Designing a minibinder against 5-formyltetrahydrofolate cyclo-ligase

Our target was 5-formyltetrahydrofolate cyclo-ligase from Maricaulaceae: MLNGWRKKRLRQRALASRLALAEASPGASRALVDHFPDNVWPAVHTVVAGYWPVRGEIDPRPLMETFMLEQAQLALPVVAGKDAPLQFRAWSPDDALETGAFGIDVPDARKPLLVPSLVLVPLAAFDKRCHRIGYGAGFYDRTLSALRASGPVIAVGLAYEGQRTGQIPAGRHDVALDYVVTEQACYAASD

We started from this 88-residue binder: MSKKKMHRLKLAVVGLMQDAREYKLTLEEAMKGFEKILKGSGVPQKLIDKTLKRHKEAYDSRGEEEKNPSKILAEPNIALAKDIKAAE

Predicted starting complex, target first:
Amino acid sequence: MLNGWRKKRLRQRALASRLALAEASPGASRALVDHFPDNVWPAVHTVVAGYWPVRGEIDPRPLMETFMLEQAQLALPVVAGKDAPLQFRAWSPDDALETGAFGIDVPDARKPLLVPSLVLVPLAAFDKRCHRIGYGAGFYDRTLSALRASGPVIAVGLAYEGQRTGQIPAGRHDVALDYVVTEQACYAASD
Amino acid sequence: MSKKKMHRLKLAVVGLMQDAREYKLTLEEAMKGFEKILKGSGVPQKLIDKTLKRHKEAYDSRGEEEKNPSKILAEPNIALAKDIKAAE
């Protein structure tokens, strides 16, 4: 059973390990395409929320650009407030990013807000049941809860395979992912 | 065309889109690269010609601010995917 200080230490170790995995795995981001589940692949006009990779996060952009070839609309997260769900702003690879209110690179403020039905989720660690350790701020938990209350949303964690760990306890406010995709495999919550 | 082969085709096009942005490729250069990718993936020449014509027409129909070789490569490949399936 993890408590708060053990969970914090596990998160810190997982984030450090992720940096090493990123350095060791230069082809991993493109390999995500081969393991992304077919039944989740976005359709025409599907809004897909990605993220801008930082601190050794596996880069979702090659995968996101393949979704553009399927006529998906892309969006990136914008922090609306520290306790609020994320918002998502339209973005394409040709767009310049700007520094947002929290020092996070975001799409131009004039780009429209979109409501995604497919959300790519960064994480520090995950288990085979698609439970995750995130960054501790709860943004994606609040965001997935809010999105799922208003419509169907599929949440797919993206990670290096080496970020897989043993069973992660789920707290009352932890929102499960539907899948986690790595450069080597796809893990489904329903399996 | 297999699922894996289609994914490799899409990744090759993504790479060309990235090159078009980084090196500021002209439409002609982008279309030559796109043709090479389609040929290397075993797409029949008739479908290649149809696809290139479609993308060039889409480019020509855009306003000047929207004329961007990288963006034209991102034009939906749904028509190409349909045409490949129909030919099989």
């Amino acid at each position: 059973m993890l408590n708060g200080w053990r969970k914090k230490r596990l998160r810190q170790r997982a984030l450090a390990s992720r940096l090493a995995l990123a350095e060791a795995s230069p082809g991993a981001s493109r390999a995500l395409v081969d393991h992304f589940p077919d039944n989740v692949w976005p359709a025409v006009h599907t809004v897909v929320a990605g993220y801008w990779p930082v601190r050794g996060e596996i880069d979702p952009r090659p995968l996101m650009e393949t979704f553009m070839l399927e006529q998906a609309q892309l969006a990136l997260p914008v922090v609306a407030g520290k306790d609020a769900p994320l918002q998502f702003r339209a973005w394409s690879p040709d767009d310049a990013l700007e520094t947002g209110a929290f020092g996070i690179d975001v799409p131009d403020a004039r780009k429209p807000l979109l409501v995604p039905s497919l959300v790519l989720v960064p994480l520090a660690a995950f288990d085979k049941r698609c439970h995750r350790i995130g960054y501790g701020a709860g943004f994606y938990d609040r965001t997935l809860s809010a999105l799922r209350a208003s419509g169907p949303v599929i949440a797919v964690g993206l990670a290096y395979e080496g970020q897989r760990t043993g069973q992660i306890p789920a707290g009352r406010h932890d929102v499960a992912l539907d899948y986690v995709v790595t450069e080597q495999a796809c893990y489904a919550a329903s399996d | 065309m297999s699922k894996k082969k289609m994914h490799r085709l899409k990744l090759a096009v993504v790479g060309l889109m990235q090159d078009a942005r980084e090196y500021k490729l002209t439409l002609e250069e982008a279309m030559k690269g796109f043709e090479k990718i389609l040929k290397g993936s075993g797409v029949p020449q008739k479908l290649i010609d149809k696809t290139l014509k479609r993308h060039k027409e889409a480019y020509d129909s855009r306003g000047e601010e929207e004329k961007n070789p990288s963006k034209i490569l991102a034009e939906p490949n749904i028509a190409l995917a349909k045409d490949i399936k129909a030919a099989e």

Nothing here rests on a binding measurement; every structure and outcome is a prediction.

Trial 1. We began with R21K, in the binder's first helix, and it was inferior to the starting design by the score. Arg21 had formed a salt bridge with the target's Glu65 and rested against Pro93 and Asp94, whereas lysine paired only with Asp94. Farther along the helix, the binder also lost a salt bridge to the target's Asp38, a contact with Val33 and a hydrogen bond to Arg30. Keeping the charge while changing its partner may have shifted the whole helix.

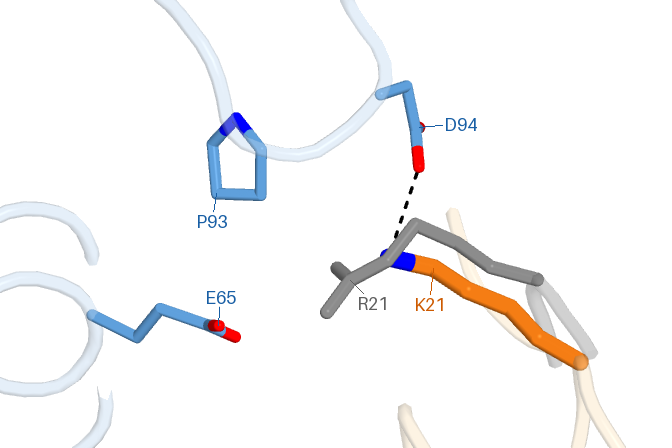
R21K is shown near the target's Glu65, Pro93 and Asp94, with the old side chain gray, the new one orange and target residues blue. Only one of the repeated predictions is pictured each time, with dashes for its possible hydrogen bonds; the text goes by what most predictions agree on, which may be fewer bonds.

Trial 2. Next came L11I in the first helix together with N68E in a loop, a pair that scored far below the start. Leu11 had sat against the target's Arg30, Val33 and Thr66, while the binder's Asn68 only grazed Asp94. The variant could not be placed reliably on the target, so we had no new contacts to read and could not divide the blame.

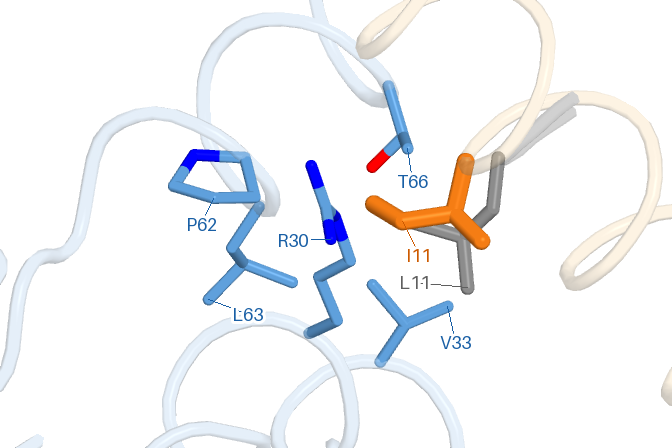
L11I is shown with the target's Arg30, Val33, Pro62, Leu63 and Thr66.

Trial 3. L11Y combined with R21Q was greatly inferior by the score. One swap put a large ring beside the target's Val33, and the other removed the charge that had paired with Glu65. Again no dependable complex emerged, and either swap could have been responsible.

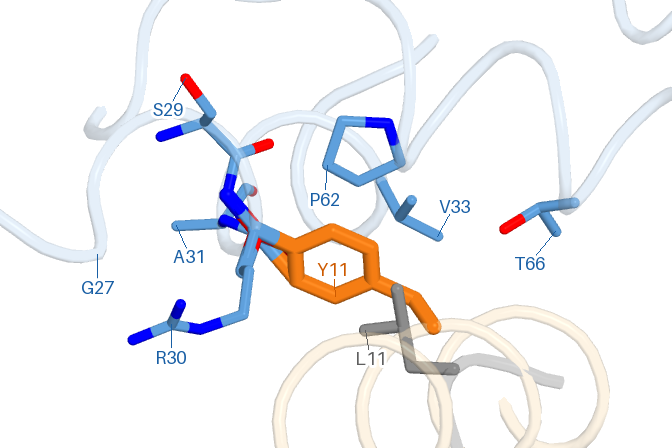
L11Y is shown among target residues including Arg30, Val33, Pro62 and Thr66.

Trial 4. L11F, made alone, also fell far below the start. Phenylalanine is hydrophobic like leucine, yet this swap was enough to leave the binder's placement uncertain. The space by the target's Arg30, Val33 and Thr66 seemed sensitive to shape, and a rigid ring probably fitted it poorly.

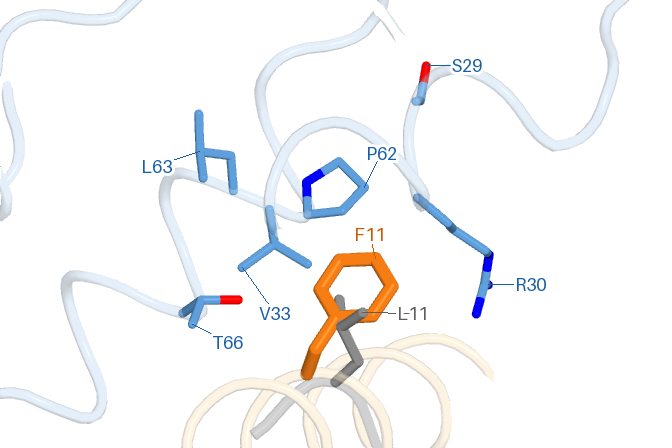
L11F is shown with the target's Ser29, Arg30, Val33, Pro62, Leu63 and Thr66.

Trial 5. K10N, in the first helix, proved superior by the score and became the current lead. Lys10 had lain against the target's Thr66 and Leu69 and formed a salt bridge with Glu70. The shorter asparagine kept Leu69 and made a hydrogen bond to Glu70. Around it, the binder's His7 gained its own hydrogen bond to Glu70, Leu11 reached Pro62 and Val14 reached Leu69, although Lys3 let go of Asp38 and His7 left Val33. The helix appeared to have settled into a new position worth more than the lost salt bridges.

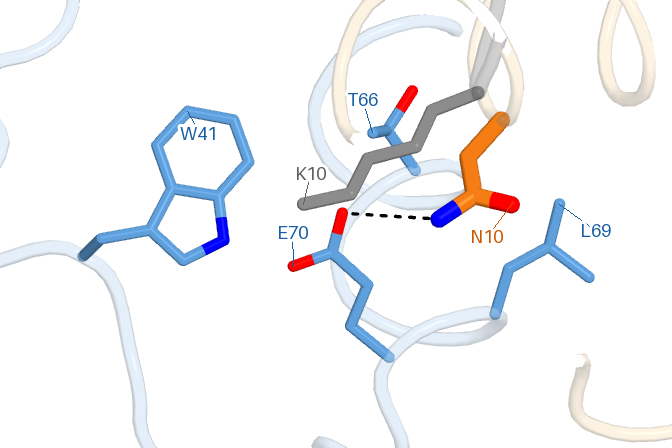
K10N is shown with the target's Trp41, Thr66, Leu69 and Glu70.

Trial 6. With M6Q in the first helix and S70D in the fourth, the design was inferior to the current lead. Binder position 6 only brushed the target's Glu70, before and after. The new Asp70, however, brought a negative charge close to the target's Asp94, and the binder's Val14 and Met17 both lost touch with Leu69. Repulsion was a plausible cause, though the swaps were not tested separately.

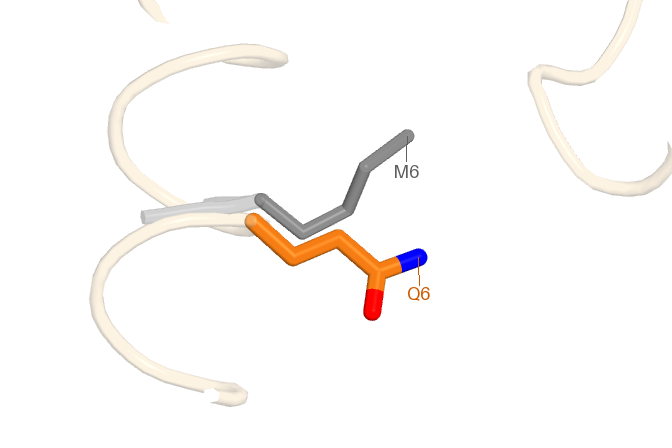
M6Q is shown with no target residue near enough to be drawn.

Trial 7. The score put L11R far behind the current lead. Leucine had nestled against the target's Arg30, Val33 and Pro62; arginine kept only Val33 and formed a salt bridge with Asp34, which the binder's Arg8 gave up. The binder gained contacts with Arg30 and Pro62 elsewhere, but its Val14 and Met17 left Leu69. A long, charged side chain was apparently a poor substitute for leucine's compact fit.

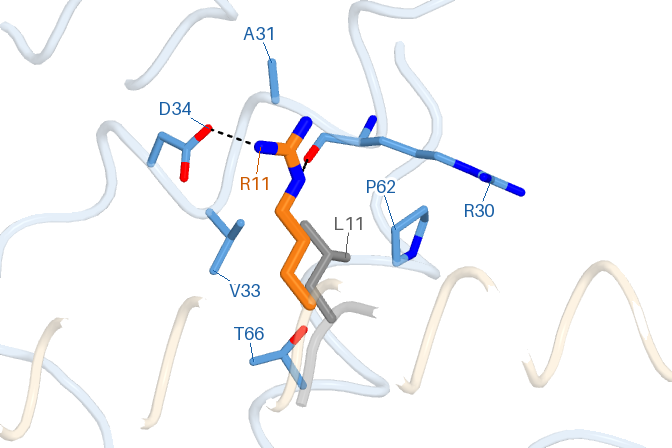
L11R is shown with the target's Arg30, Ala31, Val33, Asp34, Pro62 and Thr66.

Trial 8. L11I, this time by itself, was markedly inferior by the score. Isoleucine touched the same target residues as leucine: Arg30, Val33 and Pro62. The binder even added a hydrogen bond from Gln18 to Arg30 and a salt bridge from Arg21 to Asp94, so the contacts did not explain the drop. Isoleucine branches next to the backbone, which may have suited the site or the helix less well.

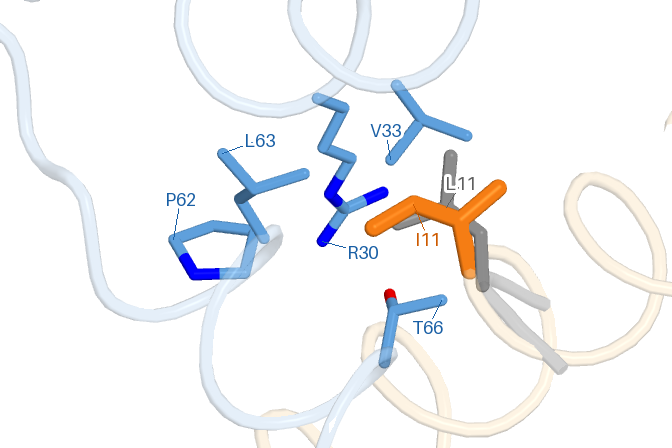
L11I is shown with the target's Arg30, Val33, Pro62, Leu63 and Thr66.

Trial 9. R8Q, in the first helix, left the score about where it was, and we kept Arg8. Its salt bridge with the target's Asp34 became a hydrogen bond from glutamine, suggesting that a neutral polar partner served about as well as a charged one.

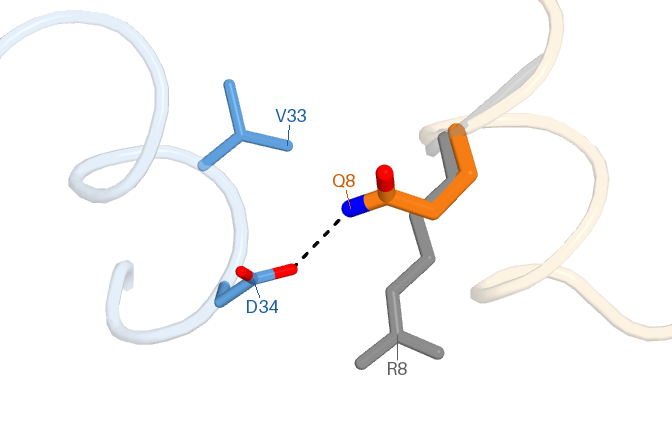
R8Q is shown with the target's Val33 and Asp34.

Trial 10. L11V came out far inferior to the current lead. The smaller valine touched the target's Val33 and Thr66 but no longer reached Arg30 or Pro62. The two extra polar contacts seen with isoleucine returned, again without rescuing the design. With larger, smaller, charged and equally sized replacements all scoring poorly, the site seemed to want leucine's particular shape.

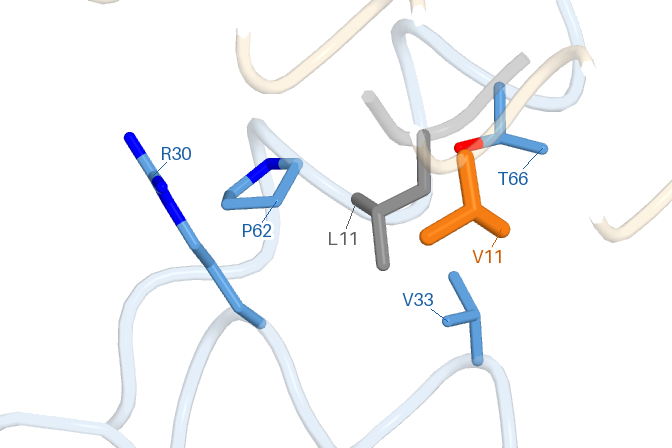
L11V is shown with the target's Arg30, Val33, Pro62 and Thr66.

Trial 11. For N77Q, in the fourth helix, the score was essentially unchanged, and the current lead stood. Asparagine had scarcely reached the target's Leu69, while glutamine, one carbon longer, lay against it. That added contact brought no clear benefit here.

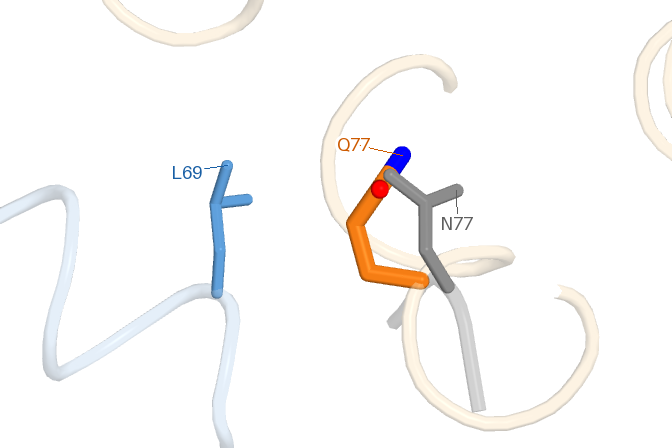
N77Q is shown with the target's Leu69.

Trial 12. R21L scored level with the current lead and was not carried forward. The binder gave up its salt bridge with the target's Glu65, and leucine found no lasting partner. The bridge therefore looked dispensable in this design, which hinted that lysine's earlier penalty involved more than losing it.

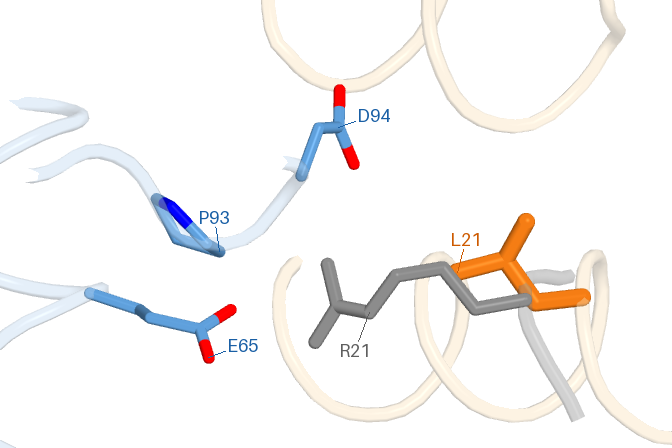
R21L is shown with the target's Glu65, Pro93 and Asp94.

Trial 13. Q18M, in the first helix, was superior by the score and joined K10N in the current lead. Glutamine had only skimmed the target's Pro62 and Glu65, whereas methionine settled against both and against Arg61. Its flexible, nonpolar chain probably suited the proline ring and the carbon stems of the two charged residues.

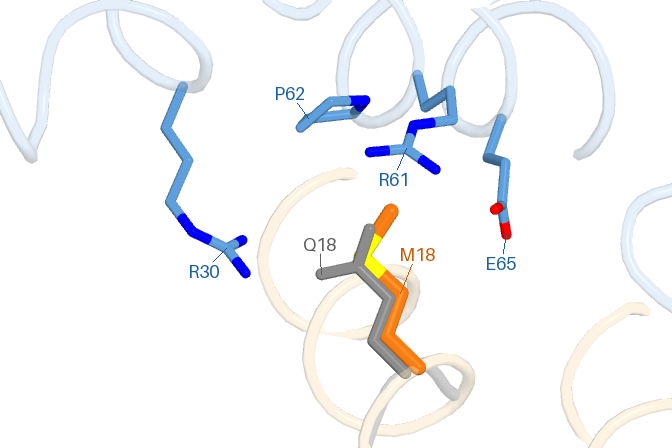
Q18M is shown with the target's Arg30, Arg61, Pro62 and Glu65.

Trial 14. Repeated on the new lead, R8Q was neither superior nor inferior, so arginine stayed. A hydrogen bond to the target's Asp34 again replaced the salt bridge.

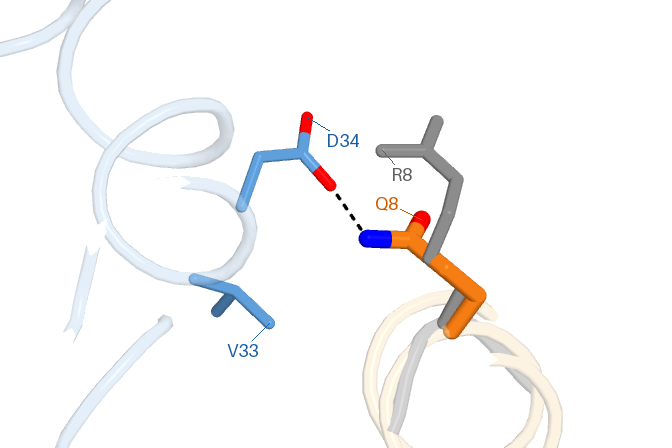
R8Q is shown with the target's Val33 and Asp34.

Trial 15. E22K in the first helix, paired with N77Q, gave a design superior by the score, and both swaps entered the current lead. Binder position 22 made no persistent contact with either side chain, while Gln77 rested on the target's Leu69, which Asn77 had not held. Lysine might have helped at a distance, given the target's acidic Glu65 and Asp94. But E22K was never tried alone, and N77Q had been neutral on an earlier lead, so neither could take the credit.

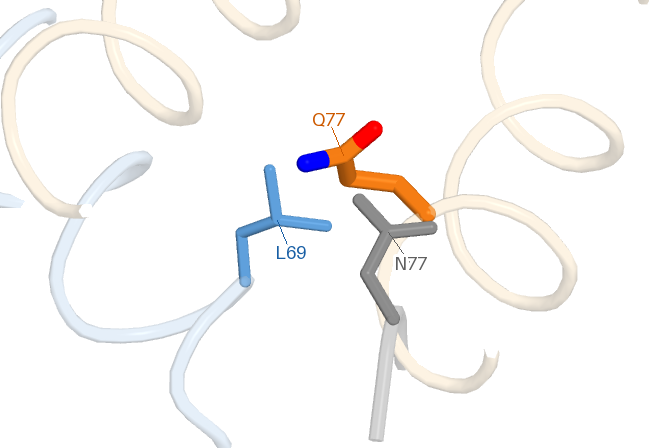
N77Q is shown with the target's Leu69.

Trial 16. On this background, R8Q made no appreciable difference to the score and was set aside. Glutamine once more hydrogen-bonded to the target's Asp34, while the binder's Asn68 went from hydrogen-bonding with Asp94 to simply touching it.

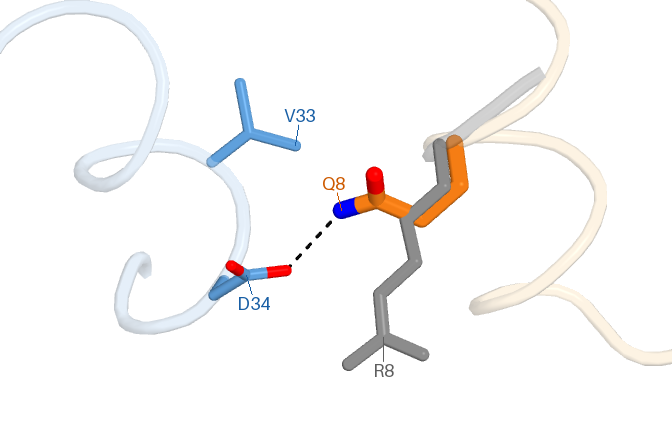
R8Q is shown with the target's Val33 and Asp34.

Trial 17. H7Y and R21K, both in the first helix, were together far inferior by the score. Tyrosine kept histidine's contact with the target's Trp41 but lay against Glu70 without the hydrogen bond. Lys21 again left Glu65 and Pro93 for Asp94. The binder also lost the contacts of Val14 with Leu69 and Met18 with Pro62, and the hydrogen bond from Asn68 to Asp94. R21K had hurt by itself in the starting design, but tyrosine's share remained unknown.

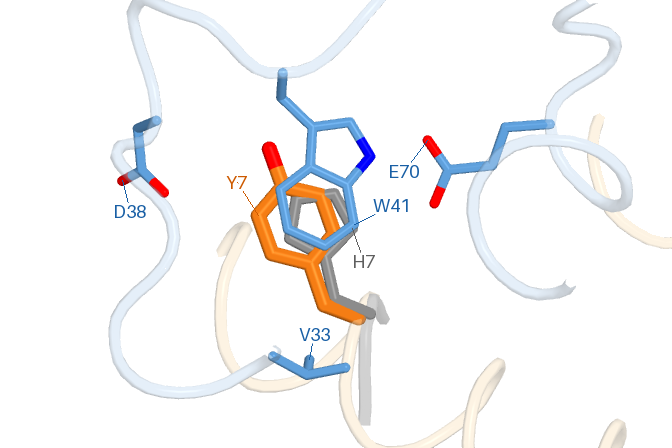
H7Y is shown with the target's Val33, Asp38, Trp41 and Glu70.

The best design overall came from trial 15 and carried K10N, Q18M, E22K and N77Q. It was far superior to the start by the score, with a confidently predicted interface: MSKKKMHRLNLAVVGLMMDARKYKLTLEEAMKGFEKILKGSGVPQKLIDKTLKRHKEAYDSRGEEEKNPSKILAEPQIALAKDIKAAE

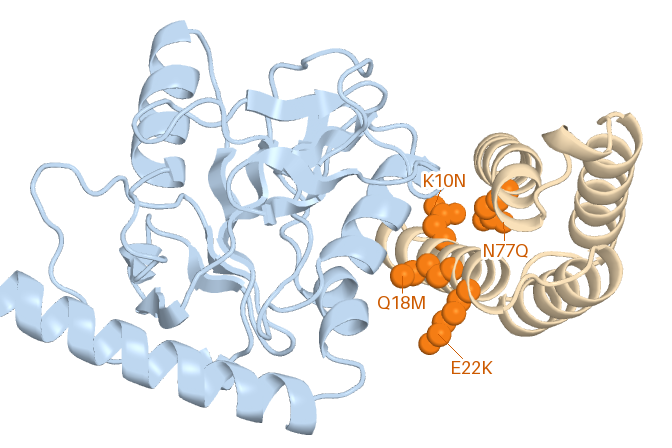
The whole final complex is shown with the target pale blue, the binder pale orange and side chains that differ from the start as orange spheres.

So what did this target want? The predictions favored a first helix with a closely fitted nonpolar face: leucine at binder position 11 against the target's Arg30, Val33 and Pro62, valines at 13 and 14 against Leu69, and methionine at 18 over Pro62 and Glu65. From the fourth helix, Gln77 and Ile78 also covered Leu69, though the benefit of Gln77 was seen only alongside Lys22.

Around that core, the predictions favored polar partners for the target's acidic residues, without requiring a charge. The binder's Asn10 and His7 shared Glu70, with His7 also resting on Trp41, and Asn68 met Asp94. Arginine or glutamine served at position 8, opposite Asp34, and arginine or leucine at 21, near Glu65.

Above all, the predictions argued against replacing Leu11, even with isoleucine. They also disfavored lysine at 21 and, less certainly because the evidence came from paired swaps, tyrosine at 7 and an acidic side chain near the target's Asp94.